A cysteine set between two alanines in a surface loop marked the site studied here. The target was a chemoreceptor zinc-binding domain-containing protein from Thiomonas, possibly represented by a single domain, and the binder was an antibody Fv. All structures and effects came from computation, with outcomes judged by scoring the interface rather than by experiment.

Target: MTLNFFTATKAHKAWKQRLHDCVSSACATLDPDAIALDNRCDLGKWLYGVQASRPALSADTRKLFTRLLDQHAEFHRAAAHVARQAQSDRQKEALQQLQGGDYARISNQVIGTLGELYLKRGEFGME

Starting design: VH: EVQLVESGGGLVQPGGSLRLSCAASGFTVDDFFMSWVRQAPGKGLEWVSLINIVGNTNYADSVKGRFIISRDNSKNTLYLQMNSLRAEDTAVYYCARKSGKDTLVVWGQGTTVTVSS VL: DIQLTQSPSFLSASVGDRVTITCRASQGIGNLLAWYQQKPGKAPKLLIYGASTLESGVPSRFSGSGSGTEFKLTISSLQPEDFATYYCQQYVLSPRFTFGQGTRLEIK

In silico complex, binder last:
């Protein structure tokens, strides 16, 4: 099972603009329940697929992988929370999450941990 | 109680100006998208303008360049400055609050603008 | 802009009848359509959004259906208080809304 780390990073970075457009313009097309699911995007599929295969990882890589799994789940919940706030007439609170709240924090953590794990990609059979 | 009350309508000559007010109670106007919708006599509803939570504005093509939507948070009031008025601008003007689901849920009672020689 | 065309423009029906009003969009709008009721001298009232979801407090005799370019508002058992004009509205290009021309419903 392979992951394109650069495509996954780009896809997750793009969520900020999607959520900002929801908060600042129109949010009716977003489904927060679907957004909350961390197992439907390419990164989520890879994370759960690797977890199920139980590979022999170095201690450092296992720690990064577990961290990314947890952070990615929190990212999807935070993104869903922004969309729910915007759809519940709390658009200013939703904007605050994007600019400096929980969403902003976890988004940066996911991108950072994904970059660290990329440096360990050989342990997953990737070049 | 959430309420919107429009005022400032009246009779005005073509080419004239008029400012409509929409006083809000039960909520703060700058926390929501606010809109103006008009209805000409015997006709349907027409969207006019909207201001979002960060102050960005949008206008129908029929009023762009002549009408200015704004708000005064200290008075909790939405405004519509109407310039270069035409007979076609004759209507009842409603203010409305847009929901997070992009529908117009809270409406005022309307104020009547008549543009006539 | 997206044009919405309602049919019929005028409808007369008896209490207890099932009535249907159609709204047709000039291009696909998904399910981003709302229905409003307006009584004489009053502001519009939201009935349905998302093509088929009833707004809170709206009687269950009202229902909406459709997607894409054709939408219907149905009143399953017409009541005397349903005398009004009904408007559809698209919000796919929010904030640039458009409304249908309206359907006036009279009770016989």

Binder residues carry the prefix H: (heavy chain) or L: (light chain) and are numbered sequentially along each chain. Residues without a prefix belong to the target. The site comprised two loop regions, S25 to T29 and D89, and the neighboring helical residues H20, V23, S24, A86, Q87, Q91, K92, L95 and Q99.

In the starting model, CDR-H3 reached both loops. H:K98 hydrogen-bonded to the backbone of S25, H:D102 to the backbones of C27 and A28, and the backbone of H:G100 to D89. H:D30 formed a salt bridge with K92, and H:N52 bonded to the backbone of S24. H:F32, H:F33, H:I53 and L:Y91 supplied packing. Each variant was built on, and compared with, the best design so far, termed the reference.

## Light position 32

The replacement L:L32->G in CDR-L1 was inferior by the score. The leucine had made only marginal contact with A28 and T29, yet with glycine the complex could not be modelled reliably. Removing the side chain may have withdrawn support at the edge of the target loop or made CDR-L1 more flexible. Leucine was retained.

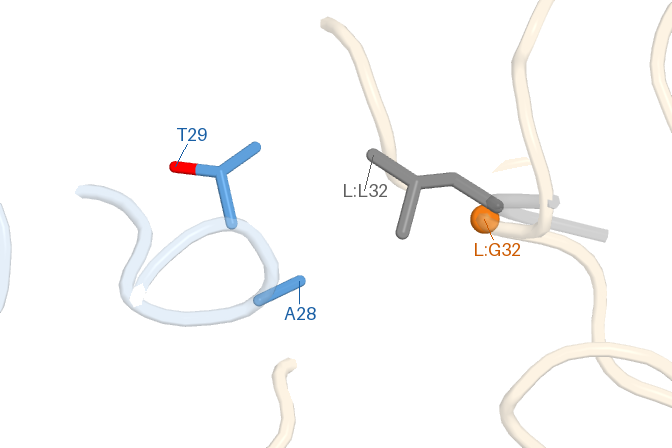
L:L32->G beside target residues A28 and T29, with the old side chain in gray, the new one in orange and the target's residues in blue. Only one of the repeated predictions is pictured each time, with dashes for its possible hydrogen bonds; the text follows the consensus of the predictions, so the two can differ.

## Heavy position 102

H:D102->R in CDR-H3 underperformed in silico. The aspartate had rested against A26 and A28 and hydrogen-bonded to the backbones of C27 and A28, whereas the arginine variant had no dependable binding geometry. A short carboxylate is well suited to accepting bonds from backbone amides. Arginine is longer, positively charged and a donor, so it probably could not fill that role. The reference was unchanged.

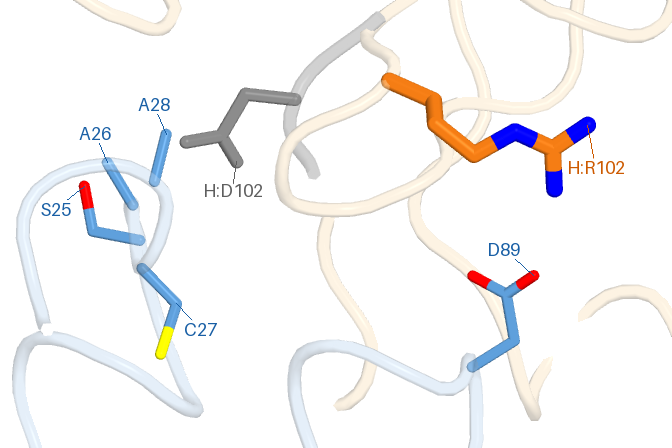
H:D102->R laid onto the earlier design's pose, near target residues S25 to A28 and D89.

## Heavy position 54

H:V54->E in CDR-H2 produced a predicted gain. Valine had only grazed L95, while glutamate packed against it and formed hydrogen bonds to H20 and S24. The longer side chain appeared to suit this mixed surface, offering methylene groups to the leucine and a carboxylate to the polar residues. This variant became the reference.

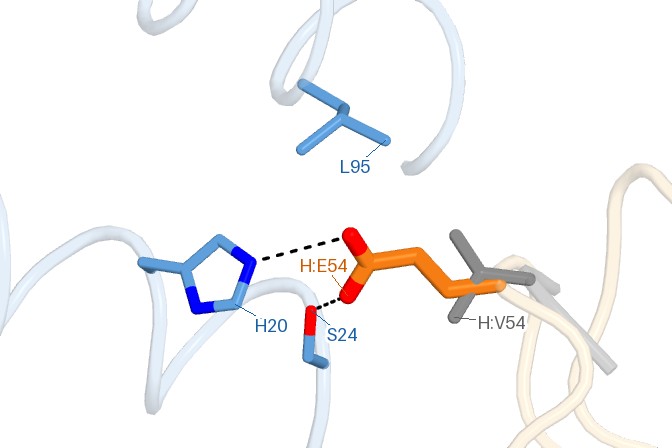
H:V54->E with target residues H20, S24 and L95.

## Light position 94

L:S94->A in CDR-L3 left the score essentially unchanged. Serine had lightly touched S25 and A26, and alanine bonded to S25 through its own backbone. Such a bond requires no particular side chain, and it brought no evident advantage here. The replacement was not adopted.

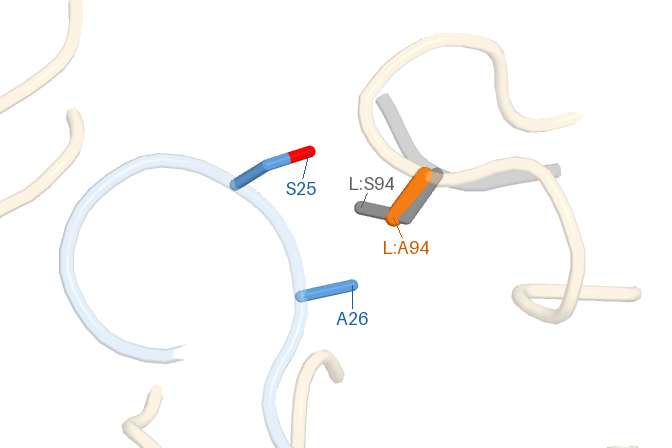
L:S94->A near target residues S25 and A26.

## Heavy position 101

With H:K101->L in CDR-H3, the design was expected to be a stronger binder. Lysine had made only glancing contact with A28 and Q87, whereas leucine settled against Q87. A branched nonpolar side chain can cover the aliphatic part of a glutamine without the cost of desolvating a charge, which may explain the result. The replacement was carried forward alongside H:E54.

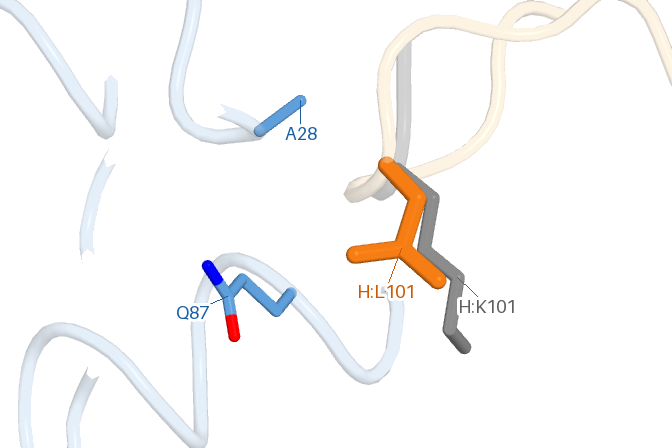
H:K101->L with target residues A28 and Q87.

## Light position 94 revisited

L:S94->A, now on the reference containing H:L101, again scored about the same. As before, slight contact with S25 and A26 gave way to a bond from the alanine backbone to S25. The serine hydroxyl thus seemed to matter little in either background, and serine stayed in place.

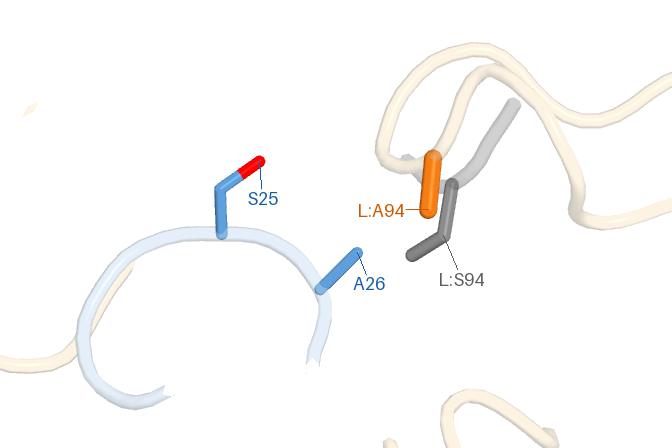
L:S94->A shown with target residues S25 and A26.

## Light position 92

L:V92->I in CDR-L3 gave neither a predicted gain nor a loss. Neither residue made persistent contact with the target, although the adjacent L:Y91 lay against A28. The extra carbon presumably had nothing on the target to engage, and valine was kept.

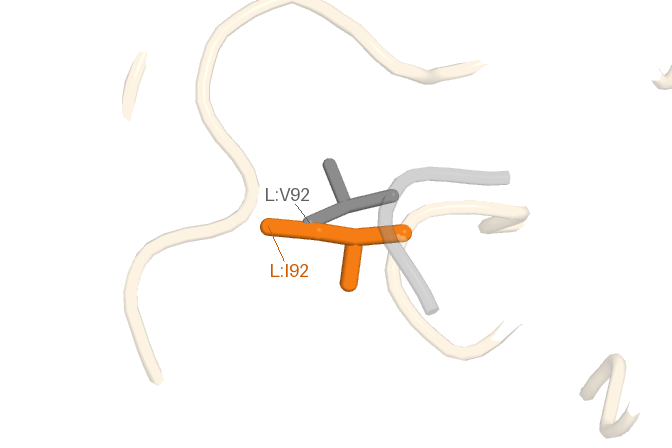
L:V92->I, with no target residue close enough to be drawn.

## Heavy position 58

The H:N58->R variant performed on a par with the reference in silico. Asparagine at this CDR-H2 position had no lasting partner on the target, and arginine found none despite its length and charge. The replacement was set aside.

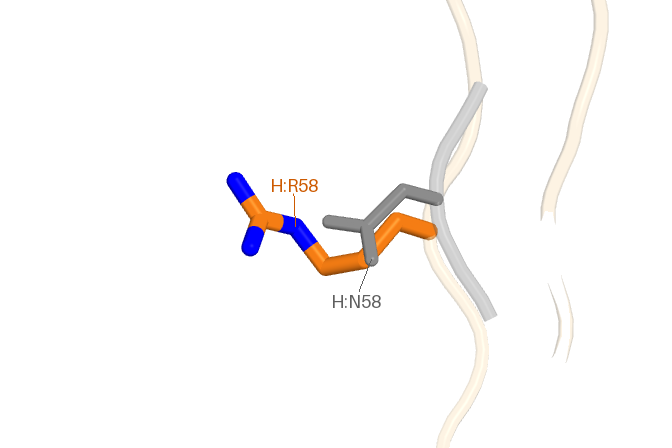
H:N58->R, with no target residue near enough to appear.

## Heavy positions 99 and 102

H:S99->L/H:D102->I caused a large predicted loss. In the reference, H:S99 had skirted D89 and Q91 while H:D102 held the loop around C27. The variant could not be placed on the target with confidence. Isoleucine, like arginine before it, lacks a side-chain acceptor for backbone amides, and leucine may have crowded the region near D89. The contributions of these CDR-H3 replacements could not be separated, and neither was kept.

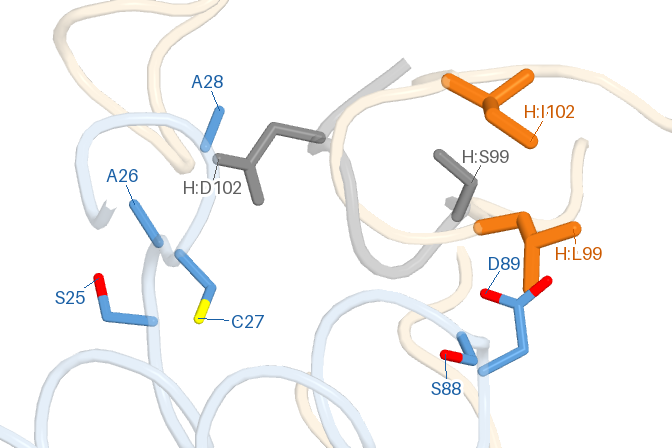
H:S99->L/H:D102->I laid onto the earlier design's pose, near target residues S25 to A28, S88 and D89.

## Heavy positions 32 and 100

H:F32->K/H:G100->K was far inferior by the score. Both original residues had engaged D89, the CDR-H1 phenylalanine by packing and the CDR-H3 glycine through a backbone hydrogen bond. Although lysines might seem to complement an aspartate, no reliable complex emerged. Loss of the ring, added bulk at the glycine, or both could have been responsible. The reference stood.

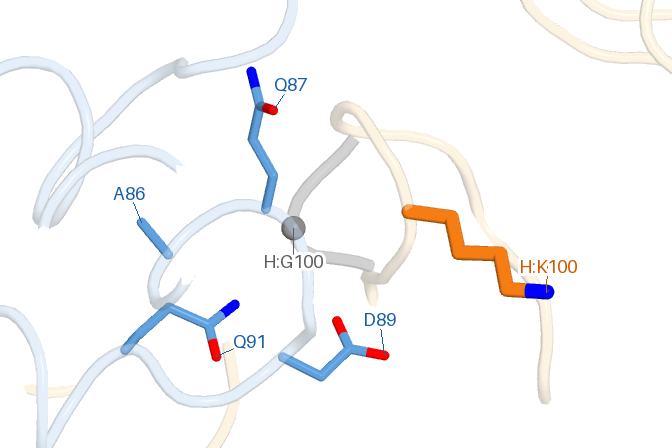
H:G100->K from the double variant, laid onto the earlier design's pose near target residues A86, Q87, D89 and Q91.

## Heavy positions 31 and 33

H:D31->G/H:F33->L in CDR-H1 outperformed the reference in silico by a wide margin. H:D31 had formed a salt bridge with K92 in the reference, whereas glycine only brushed Q91 and K92. H:F33 had lain against V23, S24 and S25, and leucine kept only the serine contacts. Elsewhere, H:N52 gained packing against S24, and H:D102 against C27.

Both replaced positions therefore gave up contacts. The smaller residues may have let neighboring loops seat more closely, but neither replacement was tested alone, so neither could be credited individually. Both entered the reference.

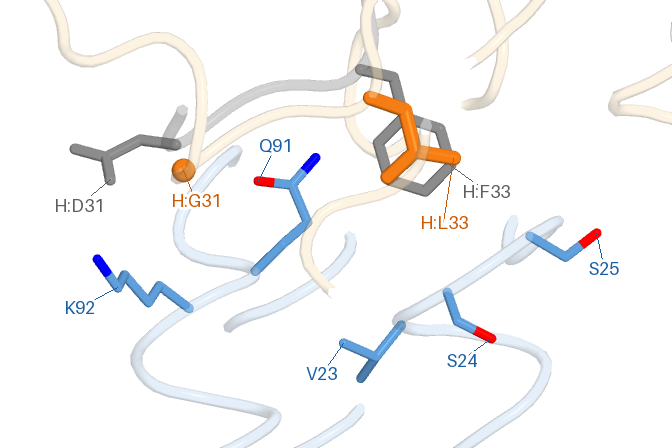
H:D31->G/H:F33->L with target residues V23, S24, S25, Q91 and K92.

## Heavy position 100

The H:G100->E variant was expected to be a much weaker binder. The glycine backbone had bonded to D89, and with glutamate the binding mode became uncertain. Repulsion from D89 was possible, but the earlier variant with lysine here had also fared badly, albeit with a second replacement. A lack of room, or a backbone conformation that favors glycine, would fit both observations. Glycine was retained.

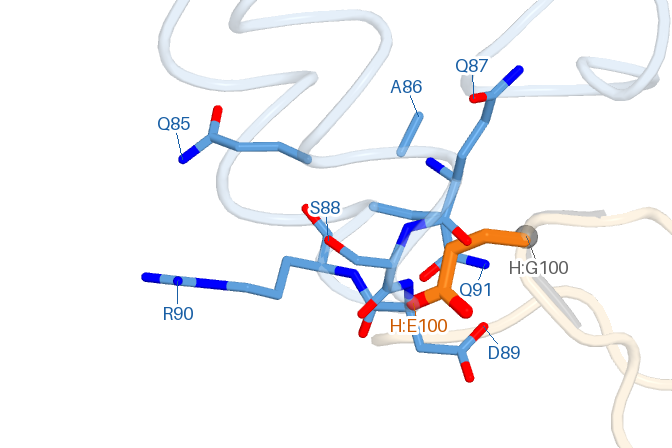
H:G100->E laid onto the earlier design's pose, beside target residues Q85 to Q91, including D89.

## Heavy position 31

H:G31->A made no appreciable difference to the score. Glycine had been at the fringe of Q91 and K92, and the alanine packed against K92. The position evidently tolerated a methyl group, but the added contact gave no clear benefit, so glycine remained.

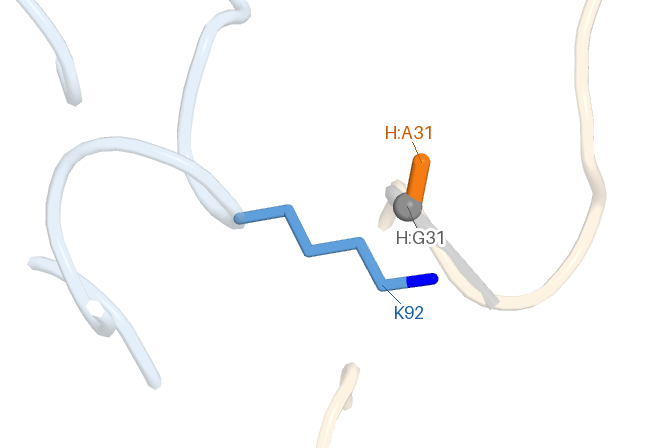
H:G31->A beside target residue K92.

## Heavy position 33

A large predicted loss followed H:L33->W. Leucine had contacted S24 and S25. Tryptophan touched these as well as V23 and Q91, and hydrogen-bonded to the backbones of V23 and S24. However, H:D102 lost its packing against C27, and two light-chain contacts present in the reference disappeared: L:L32 against T29 and the bond from the L:S94 backbone to S25. The bulky indole probably gained its local contacts by shifting the binder away from the target loop. Leucine was kept.

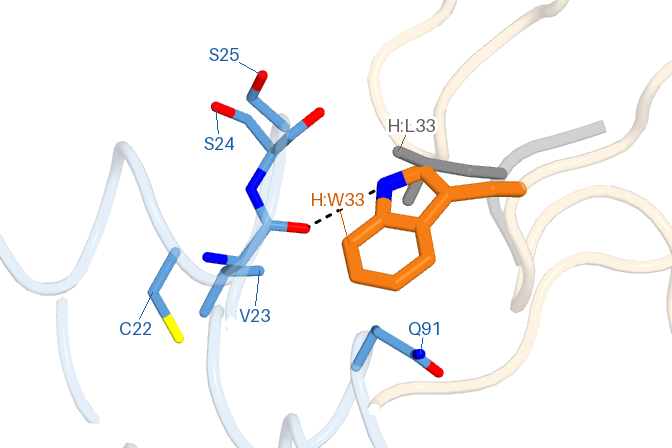
H:L33->W with target residues C22 to S25 and Q91.

## Final design and site preferences

The best design combined H:D31->G/H:F33->L/H:V54->E/H:K101->L. It was far superior to the starting design by the score, and its interface was predicted with confidence.

Final design: VH: EVQLVESGGGLVQPGGSLRLSCAASGFTVDGFLMSWVRQAPGKGLEWVSLINIEGNTNYADSVKGRFIISRDNSKNTLYLQMNSLRAEDTAVYYCARKSGLDTLVVWGQGTTVTVSS VL: DIQLTQSPSFLSASVGDRVTITCRASQGIGNLLAWYQQKPGKAPKLLIYGASTLESGVPSRFSGSGSGTEFKLTISSLQPEDFATYYCQQYVLSPRFTFGQGTRLEIK

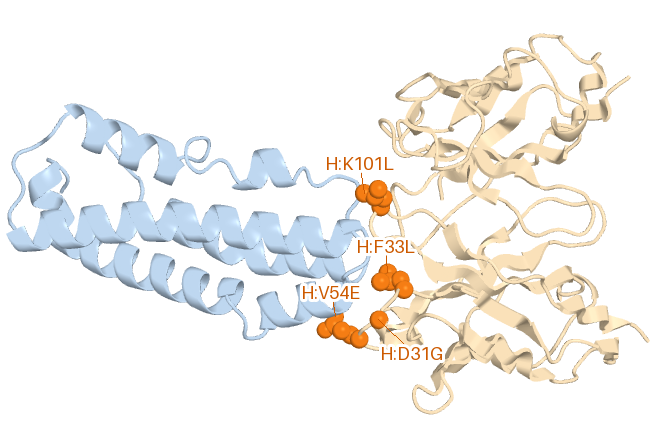
The whole final complex, with the target in pale blue, the binder in pale orange and side chains that differ from the start as orange spheres.

The predictions favored a binder that fitted closely against both target loops. At the S25 to T29 loop, this meant a short acceptor, aspartate, at H:102 for the backbones of C27 and A28, with leucine at L:32 against T29. H:K98, L:Y91 and L:S94 also engaged this loop. At the other loop, glycine was preferred at H:100, bonding to D89 with H:F32 alongside.

On the helices, the models favored glutamate at H:54 for H20 and L95, and leucine at H:101 for Q87. A medium-sized nonpolar residue at H:33, facing S24 and S25, did best together with glycine or alanine at H:31. H:D30, H:N52 and H:I53 contacted K92, S24 and Q91/L95, respectively, but were never varied.

The predictions disfavored long charged residues at H:100, loss of the H:102 carboxylate, glycine at L:32 and tryptophan at H:33. The replacements tried at H:58, L:92 and L:94 offered little. Added contacts at one position were not favored when they came at the expense of the fit along the target loop.